A helical minibinder against a Bacteroidota cyclic nucleotide-binding protein

The surface covered by this binder, on a cyclic nucleotide-binding domain-containing protein from Bacteroidota, ran from an acidic helix across a hydrophobic patch to a neighboring strand. The 65-residue minibinder laid two helices over it. Every structure and binding outcome here was computed rather than measured.

Target sequence: MSESEFHIFYKHIANFSSITEEEFDDILPYFSKITFKKGEYLIKQGEKANQTYWVSKGLVVSNYTDKEGKEHIIQFANEGCWITDQQGFYNQTVAIFDIICLEQTQLISISFEDREKLCAAFSKMEHFFRKKANDSFVKQQRRLLTYMTNDATERFNLLIKEYPDLIQRISKKKLASYLGVSRETLSRLKK

Starting binder: SDEELRKTFAELTAAAHKLVKLFRGKVKQAEADGDAKALEFFKKKRDDAKQMLARIRGEEFRAFQ

Folding the sequences together gives this model.
């Protein structure tokens, strides 16, 4: 991994905390750098979800395959996003979803145990992760509202705002699945 | 054993982290001295140590995945 990947990661953290470059050097031992191939699983349903991942380059999807074999797309993560199976990670239980690389993906990861140690040792990292969790909560609450009000147009607008390049990187099938609409409805929304 | 592997990875990680901090100190001294050759040399060594640290952590990840 090049110096630029860790520099980008530092900038990501520094946007939400007052961490210095020296302090960033002190937290480096808590993180791993991992590369996954297209089609590889970060997390498989039923296995322990002990890691959370930050995407430095690539695209990842979280999905649930129902009993009839239909895929339900839960979340995407592209460059700059964190992703894990939240229930499995925070509750230290088995994963509910599969999390799969849609492209070759470069990641920075941290285990639940190491994240707990990191936050206990570095209050600026506790602050950082709290802010990231708050941001995620707000986004998911807004998305939930669009399902409760049957507002697929707003779901699409929120998705494009968060992931401007996603339409060019995934199939219409996956995009429609995430939005909870038919491909015909998706075509009307893209207008 | 898994215990010995974890202890060994922890020792390797600590050693690599010490190198990062040592070379960071050398970079700071070279800046203060205005020594352009030393600055370039120690920046390279610091960056190499960071990559070593990341590789050790990545290998540990794969060993206990």
């Amino acid at each position: 991994m090049s110096e630029s990947e860790f520099h980008i990661f530092y900038k990501h953290i520094a946007n939400f905390s007052s961490i210095t470059e020296e302090e960033f050097d002190d937290i480096l031992p808590y993180f791993s750098k991992i590369t996954f191939k297209k089609g590889e699983y970060l997390i498989k349903q039923g296995e322990k979800a002990n890691q959370t991942y930050w995407v430095s380059k690539g695209l990842v999807v979280s999905n649930y395959t129902d009993k009839e074999g239909k895929e339900h797309i839960i979340q995407f993560a592209n460059e700059g996003c964190w992703i894990t199976d939240q229930q499995g990670f925070y509750n230290q239980t088995v994963a509910i979803f599969d999390i799969i690389c849609l492209e070759q993906t470069q990641l920075i990861s941290i285990s639940f145990e190491d994240r707990e140690k990191l936050c206990a040792a570095f209050s600026k990292m506790e602050h950082f992760f709290r802010k990231k969790a708050n941001d995620s909560f707000v986004k998911q609450q807004r998305r939930l509202l669009t399902y409760m009000t049957n507002d697929a147009t707003e779901r699409f607008n929120l998705l494009i705002k968060e992931y401007p390049d996603l339409i060019q990187r995934i199939s219409k099938k996956k995009l429609a699945s995430y939005l909870g609409v038919s491909r015909e409805t998706l075509s009307r929304l893209k207008k | 054993s898994d215990e010995e592997l974890r202890k060994t990875f922890a020792e390797l990680t600590a050693a690599a982290h010490k190198l990062v901090k040592l070379f960071r100190g050398k970079v700071k001294q070279a800046e203060a001295d205005g020594d352009a050759k030393a600055l370039e040399f120690f920046k390279k060594k610091r960056d190499d140590a960071k990559q070593m640290l990341a590789r050790i952590r990545g290998e540990e990840f794969r060993a206990f995945q």

The binder's first helix faced target E22, D25, D26 and P29. Its second crossed target F6 and L28 and followed the strand from S32 to F36. Each mutant was made from, and compared with, the working design, meaning the best sequence so far.

The swap A54L, in the second helix, increased predicted affinity relative to the start. Like alanine, leucine touched target F6 and K33, but it also reached M1, while binder K50 and Q51 gained contact with F6. The larger side chain probably filled the hydrophobic patch better. This mutant became the working design.

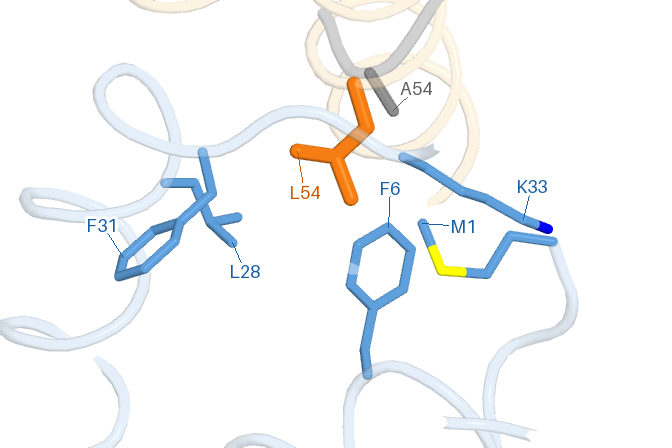
A54L, with the old side chain in gray, the new one in orange, and target M1, F6, L28, F31 and K33 in blue. Only one of the repeated predictions is pictured each time, with dashes for its possible hydrogen bonds; only those that persist from model to model count as bonds in the text.

With L54R, predicted affinity was severely compromised. Leucine had rested against target M1, F6 and K33, whereas the arginine mutant could not be placed reliably. The cost of burying a charge beside F6 and the positive K33 was a plausible cause. Leucine stayed.

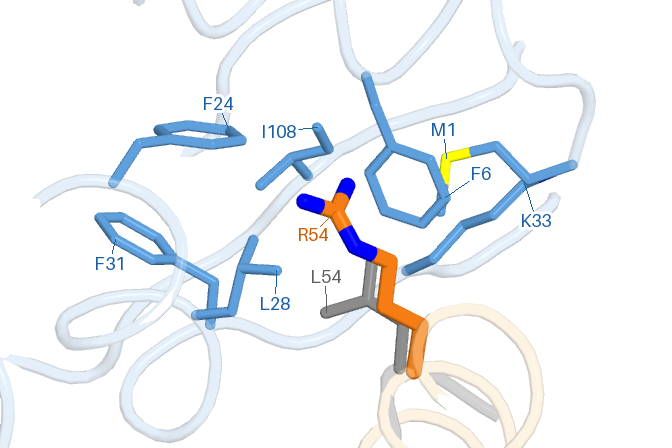
L54R laid onto the earlier pose, with target M1, F6, F24, L28, F31, K33 and I108.

R57F, a turn farther along, likely disfavored complex formation. Arginine had hydrogen-bonded to the backbone of target P29 and Y30 and formed a salt bridge with D114. Phenylalanine instead met target F6, L28, F31, K33 and I108 in a shifted pose, and the first helix lost contacts with D25. The new packing apparently did not repay these losses, and R57 was retained.

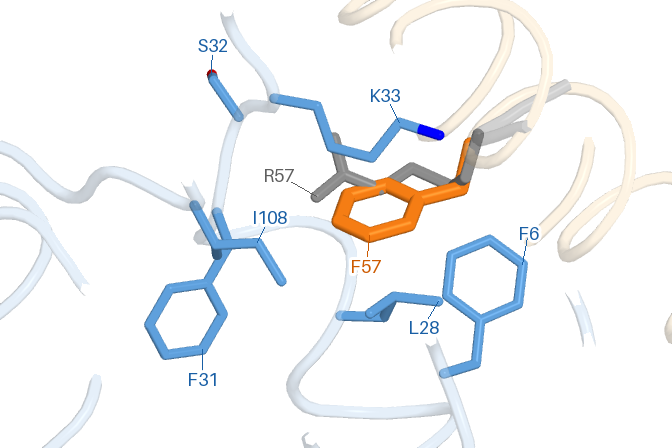
R57F, with the old binder laid onto the new pose beside target F6, L28, F31, S32, K33 and I108.

Put simply, R57E was predicted to make the binder stick less tightly. No dependable bound structure emerged. Glutamate cannot donate arginine's hydrogen bonds and would bring a negative charge toward target D114, which may explain the decline. The swap was discarded.

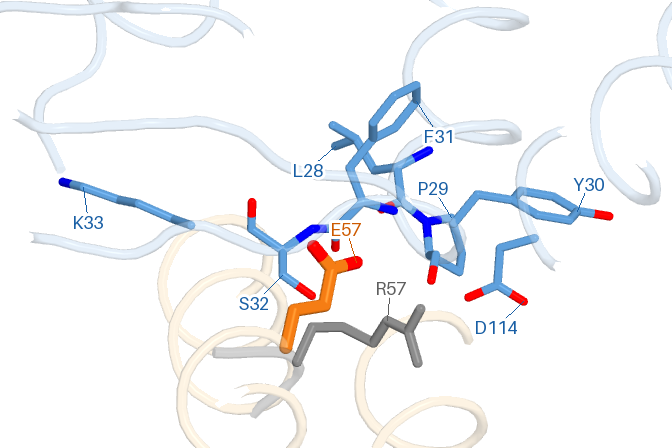
R57E laid onto the earlier pose, near target P29, Y30, S32 and D114.

Carrying H17F in its first helix, the binder was expected to attach about as firmly as before. Phenylalanine preserved contact with target D26 and P29, although histidine's hydrogen bond to the D25 backbone disappeared, as did binder V20's contact with D25. That bond therefore seemed dispensable when a ring remained. The working design kept histidine.

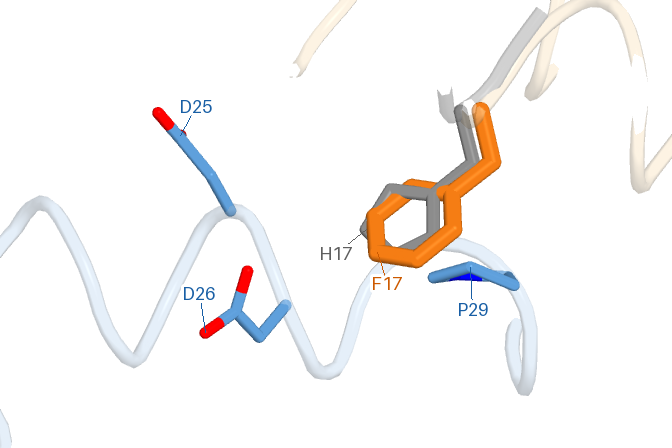
H17F beside target D25, D26 and P29.

Q51F, in the binder's second helix, roughly matched the working design in predicted affinity. Glutamine had touched target M1 and F6 and hydrogen-bonded to the M1 backbone, while phenylalanine touched only M1. The added hydrophobic surface seemed to find little use, and the swap was not kept.

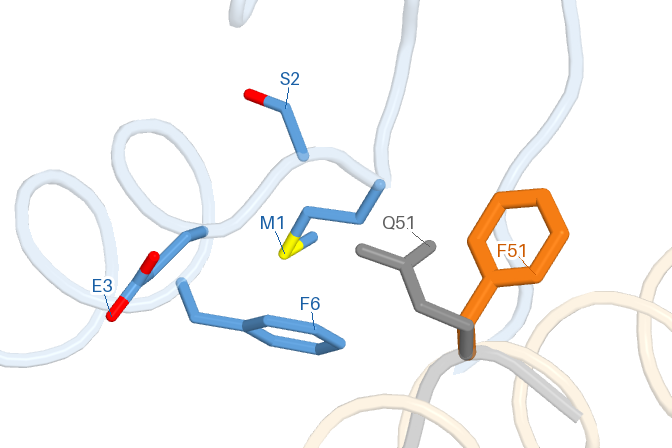
Binder Q51F beside target M1, S2, E3 and F6.

For L53F, in the same helix, computed affinity was badly compromised. Leucine had fitted against target L28 and P29, but the mutant had no credible binding arrangement. Since both side chains are hydrophobic, the size and rigidity of the ring were the likelier problem. L53 remained.

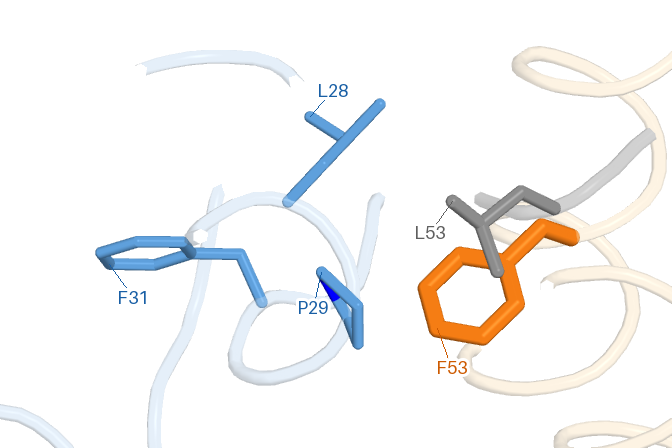
L53F beside target L28, P29 and F31.

K28L, in the first helix, likely left complex formation almost unaffected. Lysine's salt bridge with target E22 vanished, and leucine found no lasting partner. Salt bridges exposed to water often contribute little net stability, which may have been the case here. The swap was not carried forward.

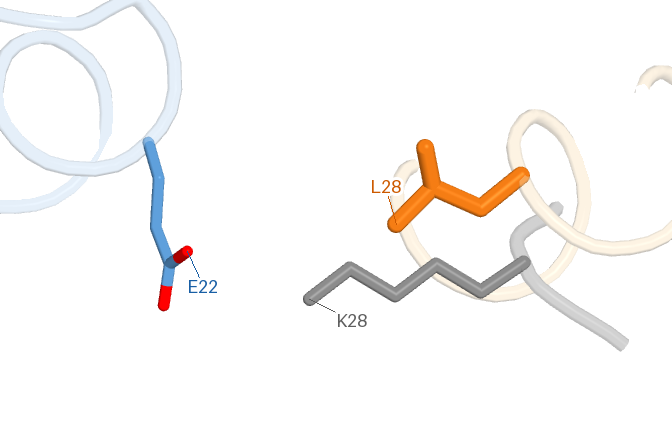
Binder K28L beside target E22.

In simple terms, K28R was predicted to leave the binder sticking much as before. Arginine paired with target E22 just as lysine had. Taken with the leucine mutant, this suggested that little depended on that pairing, and lysine stayed.

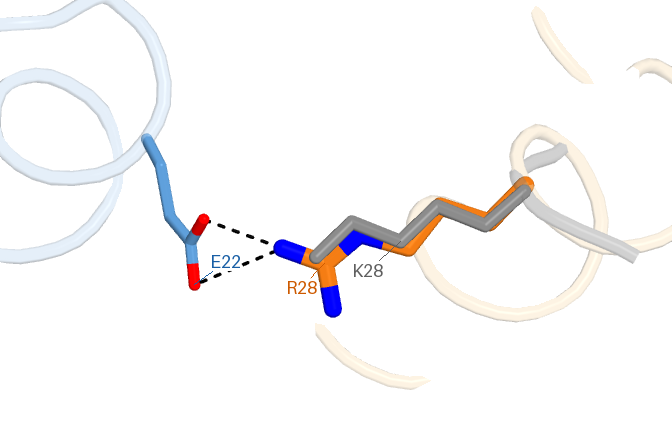
Binder K28R beside target E22.

Carrying H17R, the binder was expected to attach far less firmly. Histidine had bonded to the target D25 backbone and lain against D26 and P29, whereas arginine gave no trustworthy pose despite the nearby acids. Because phenylalanine had been tolerated, the site perhaps suited a flat ring better than a long, charged chain. H17 was retained.

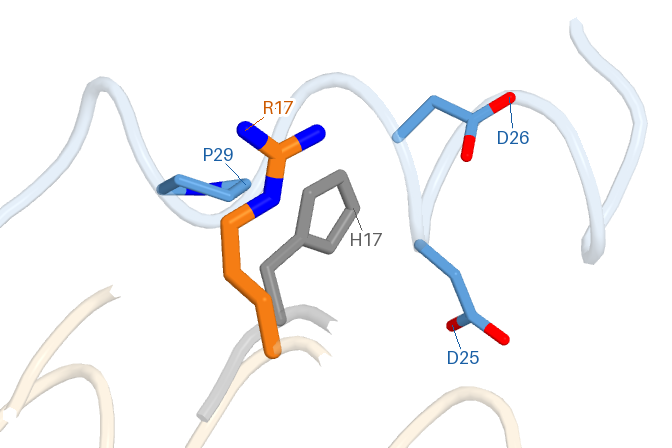
H17R beside target D25, D26 and P29.

Q51E on the binder increased predicted affinity over the working design. Glutamate gave up glutamine's contacts with target M1, kept F6 and formed a salt bridge with K33. Binder L54 also gained contact with target L28, and binder D47 no longer lay close to the like-charged target E3. Together these changes apparently outweighed the new glutamate's proximity to target E5. The working design now carried A54L and Q51E.

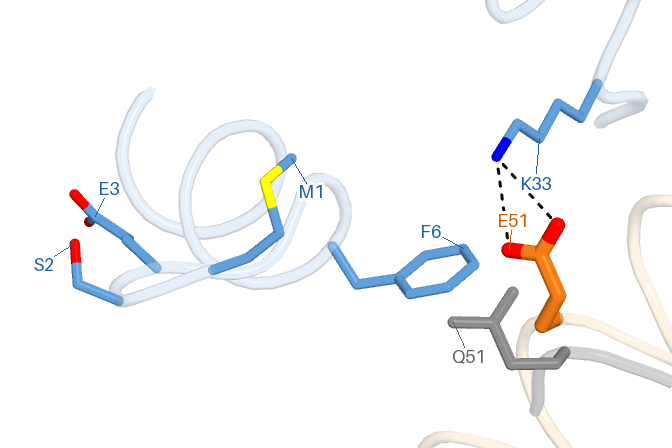
Binder Q51E beside target M1, S2, E3, F6 and K33.

With R57I, modelled affinity was severely compromised. Arginine had engaged the target P29 backbone, S32 and D114, and the mutant could not be positioned with any certainty. As with phenylalanine and glutamate, the loss of a long, positive hydrogen-bond donor probably mattered, though the contacts did not explain why this drop was larger. Arginine stayed.

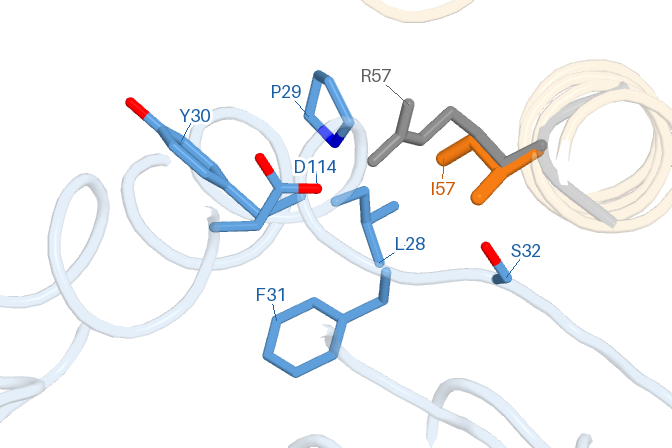
R57I laid onto the earlier pose, near target P29, Y30, S32 and D114.

R24K, in the first helix, likely disfavored complex formation. Arginine had bridged to target D25 and D26 and hydrogen-bonded to the E22 backbone. Lysine paired with E22 and D25 but lacked the backbone bond, and binder V20 and K28 lost their respective links to D25 and E22. Elsewhere, target E3 gained a salt bridge with binder R46 but came close to binder D47. Charge alone seemed insufficient to replace arginine's broad guanidinium group, and R24 was kept.

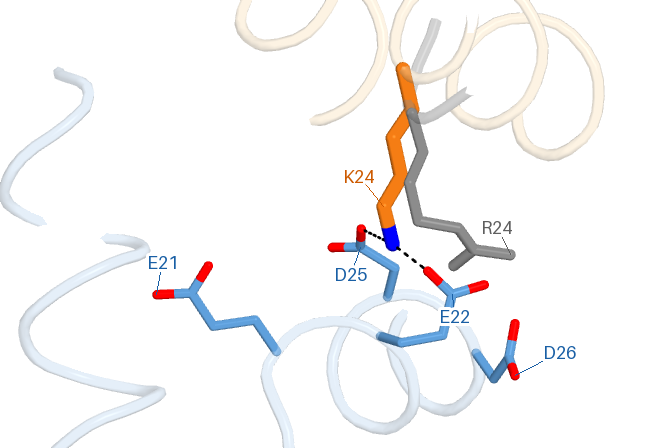
R24K beside target E21, E22, D25 and D26.

Put simply, K50R in the second helix was predicted to make the binder stick much more tightly. Arginine preserved lysine's contacts with target F6 and L28 and its salt bridge with D25, then added contact with F24 and a bridge to E21. Binder R46 also paired with E21, D47 hydrogen-bonded to target S4, and R55 met target K33, although R57 lost touch with target F31. Arginine's reach probably suited this boundary between hydrophobic and acidic surfaces. The swap joined the working design.

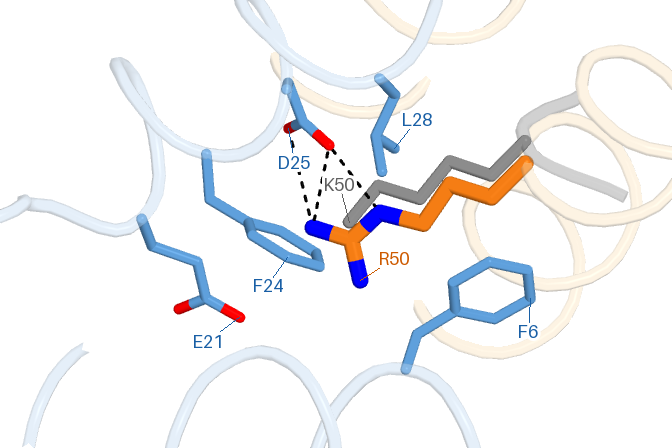
K50R beside target F6, E21, F24, D25 and L28.

Carrying L54S, the binder was expected to attach less firmly. Leucine had by then nestled among target F6, L28, F31, S32, K33 and I108. Serine touched only M1 and K33, with a hydrogen bond to the M1 backbone, and several contacts gained with K50R disappeared. A small polar side chain presumably left the patch underfilled, and leucine was retained.

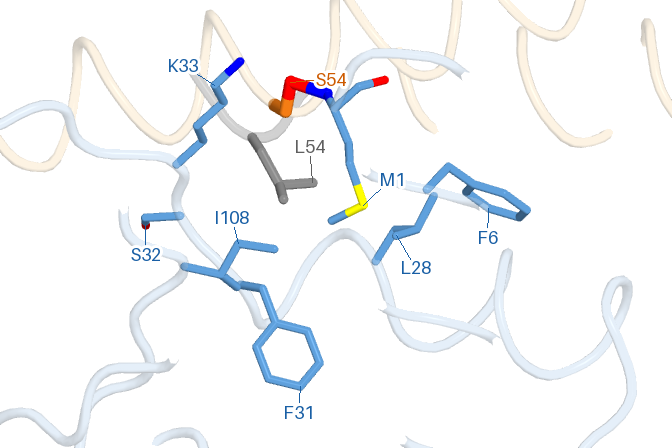
L54S beside target M1, F6, L28, F31, S32, K33 and I108.

The best design overall combined K50R, Q51E and A54L. Its predicted binding was far better than that of the start, and its interface was modelled with confidence.

Final binder: SDEELRKTFAELTAAAHKLVKLFRGKVKQAEADGDAKALEFFKKKRDDAREMLLRIRGEEFRAFQ

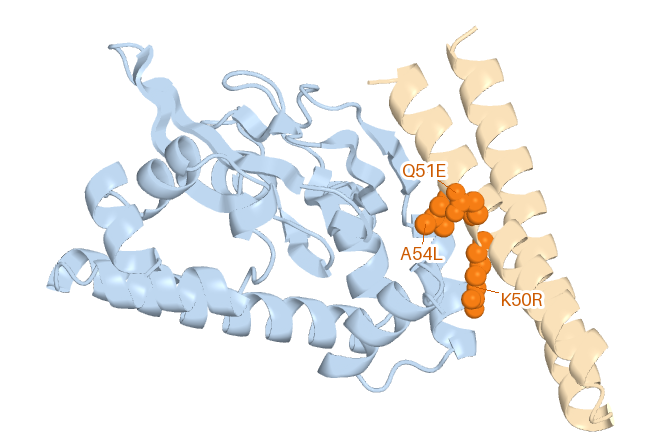
The whole final complex, with the target in pale blue, the binder in pale orange, and the side chains of R50, E51 and L54 as orange spheres.

The predictions favored a fitted hydrophobic center bordered by specific charged groups. At the center, binder L53 covered target L28 and P29, while L54 filled the patch around target F6, F31 and I108. Around them, arginine was preferred at binder positions 24 and 50, facing the acidic helix, and at 57, reaching the target backbone and D114. Glutamate at binder position 51 complemented target K33. Binder position 17 accepted either histidine or phenylalanine, and position 28 was indifferent to the swaps tried.

The predictions argued against a small or charged residue at binder position 54, a bulky ring at 53, arginine at 17, and a hydrophobic or acidic replacement at 57. Even lysine fell short of arginine at 24 and 50, suggesting that this surface rewarded reach and hydrogen-bond geometry as well as complementary charge.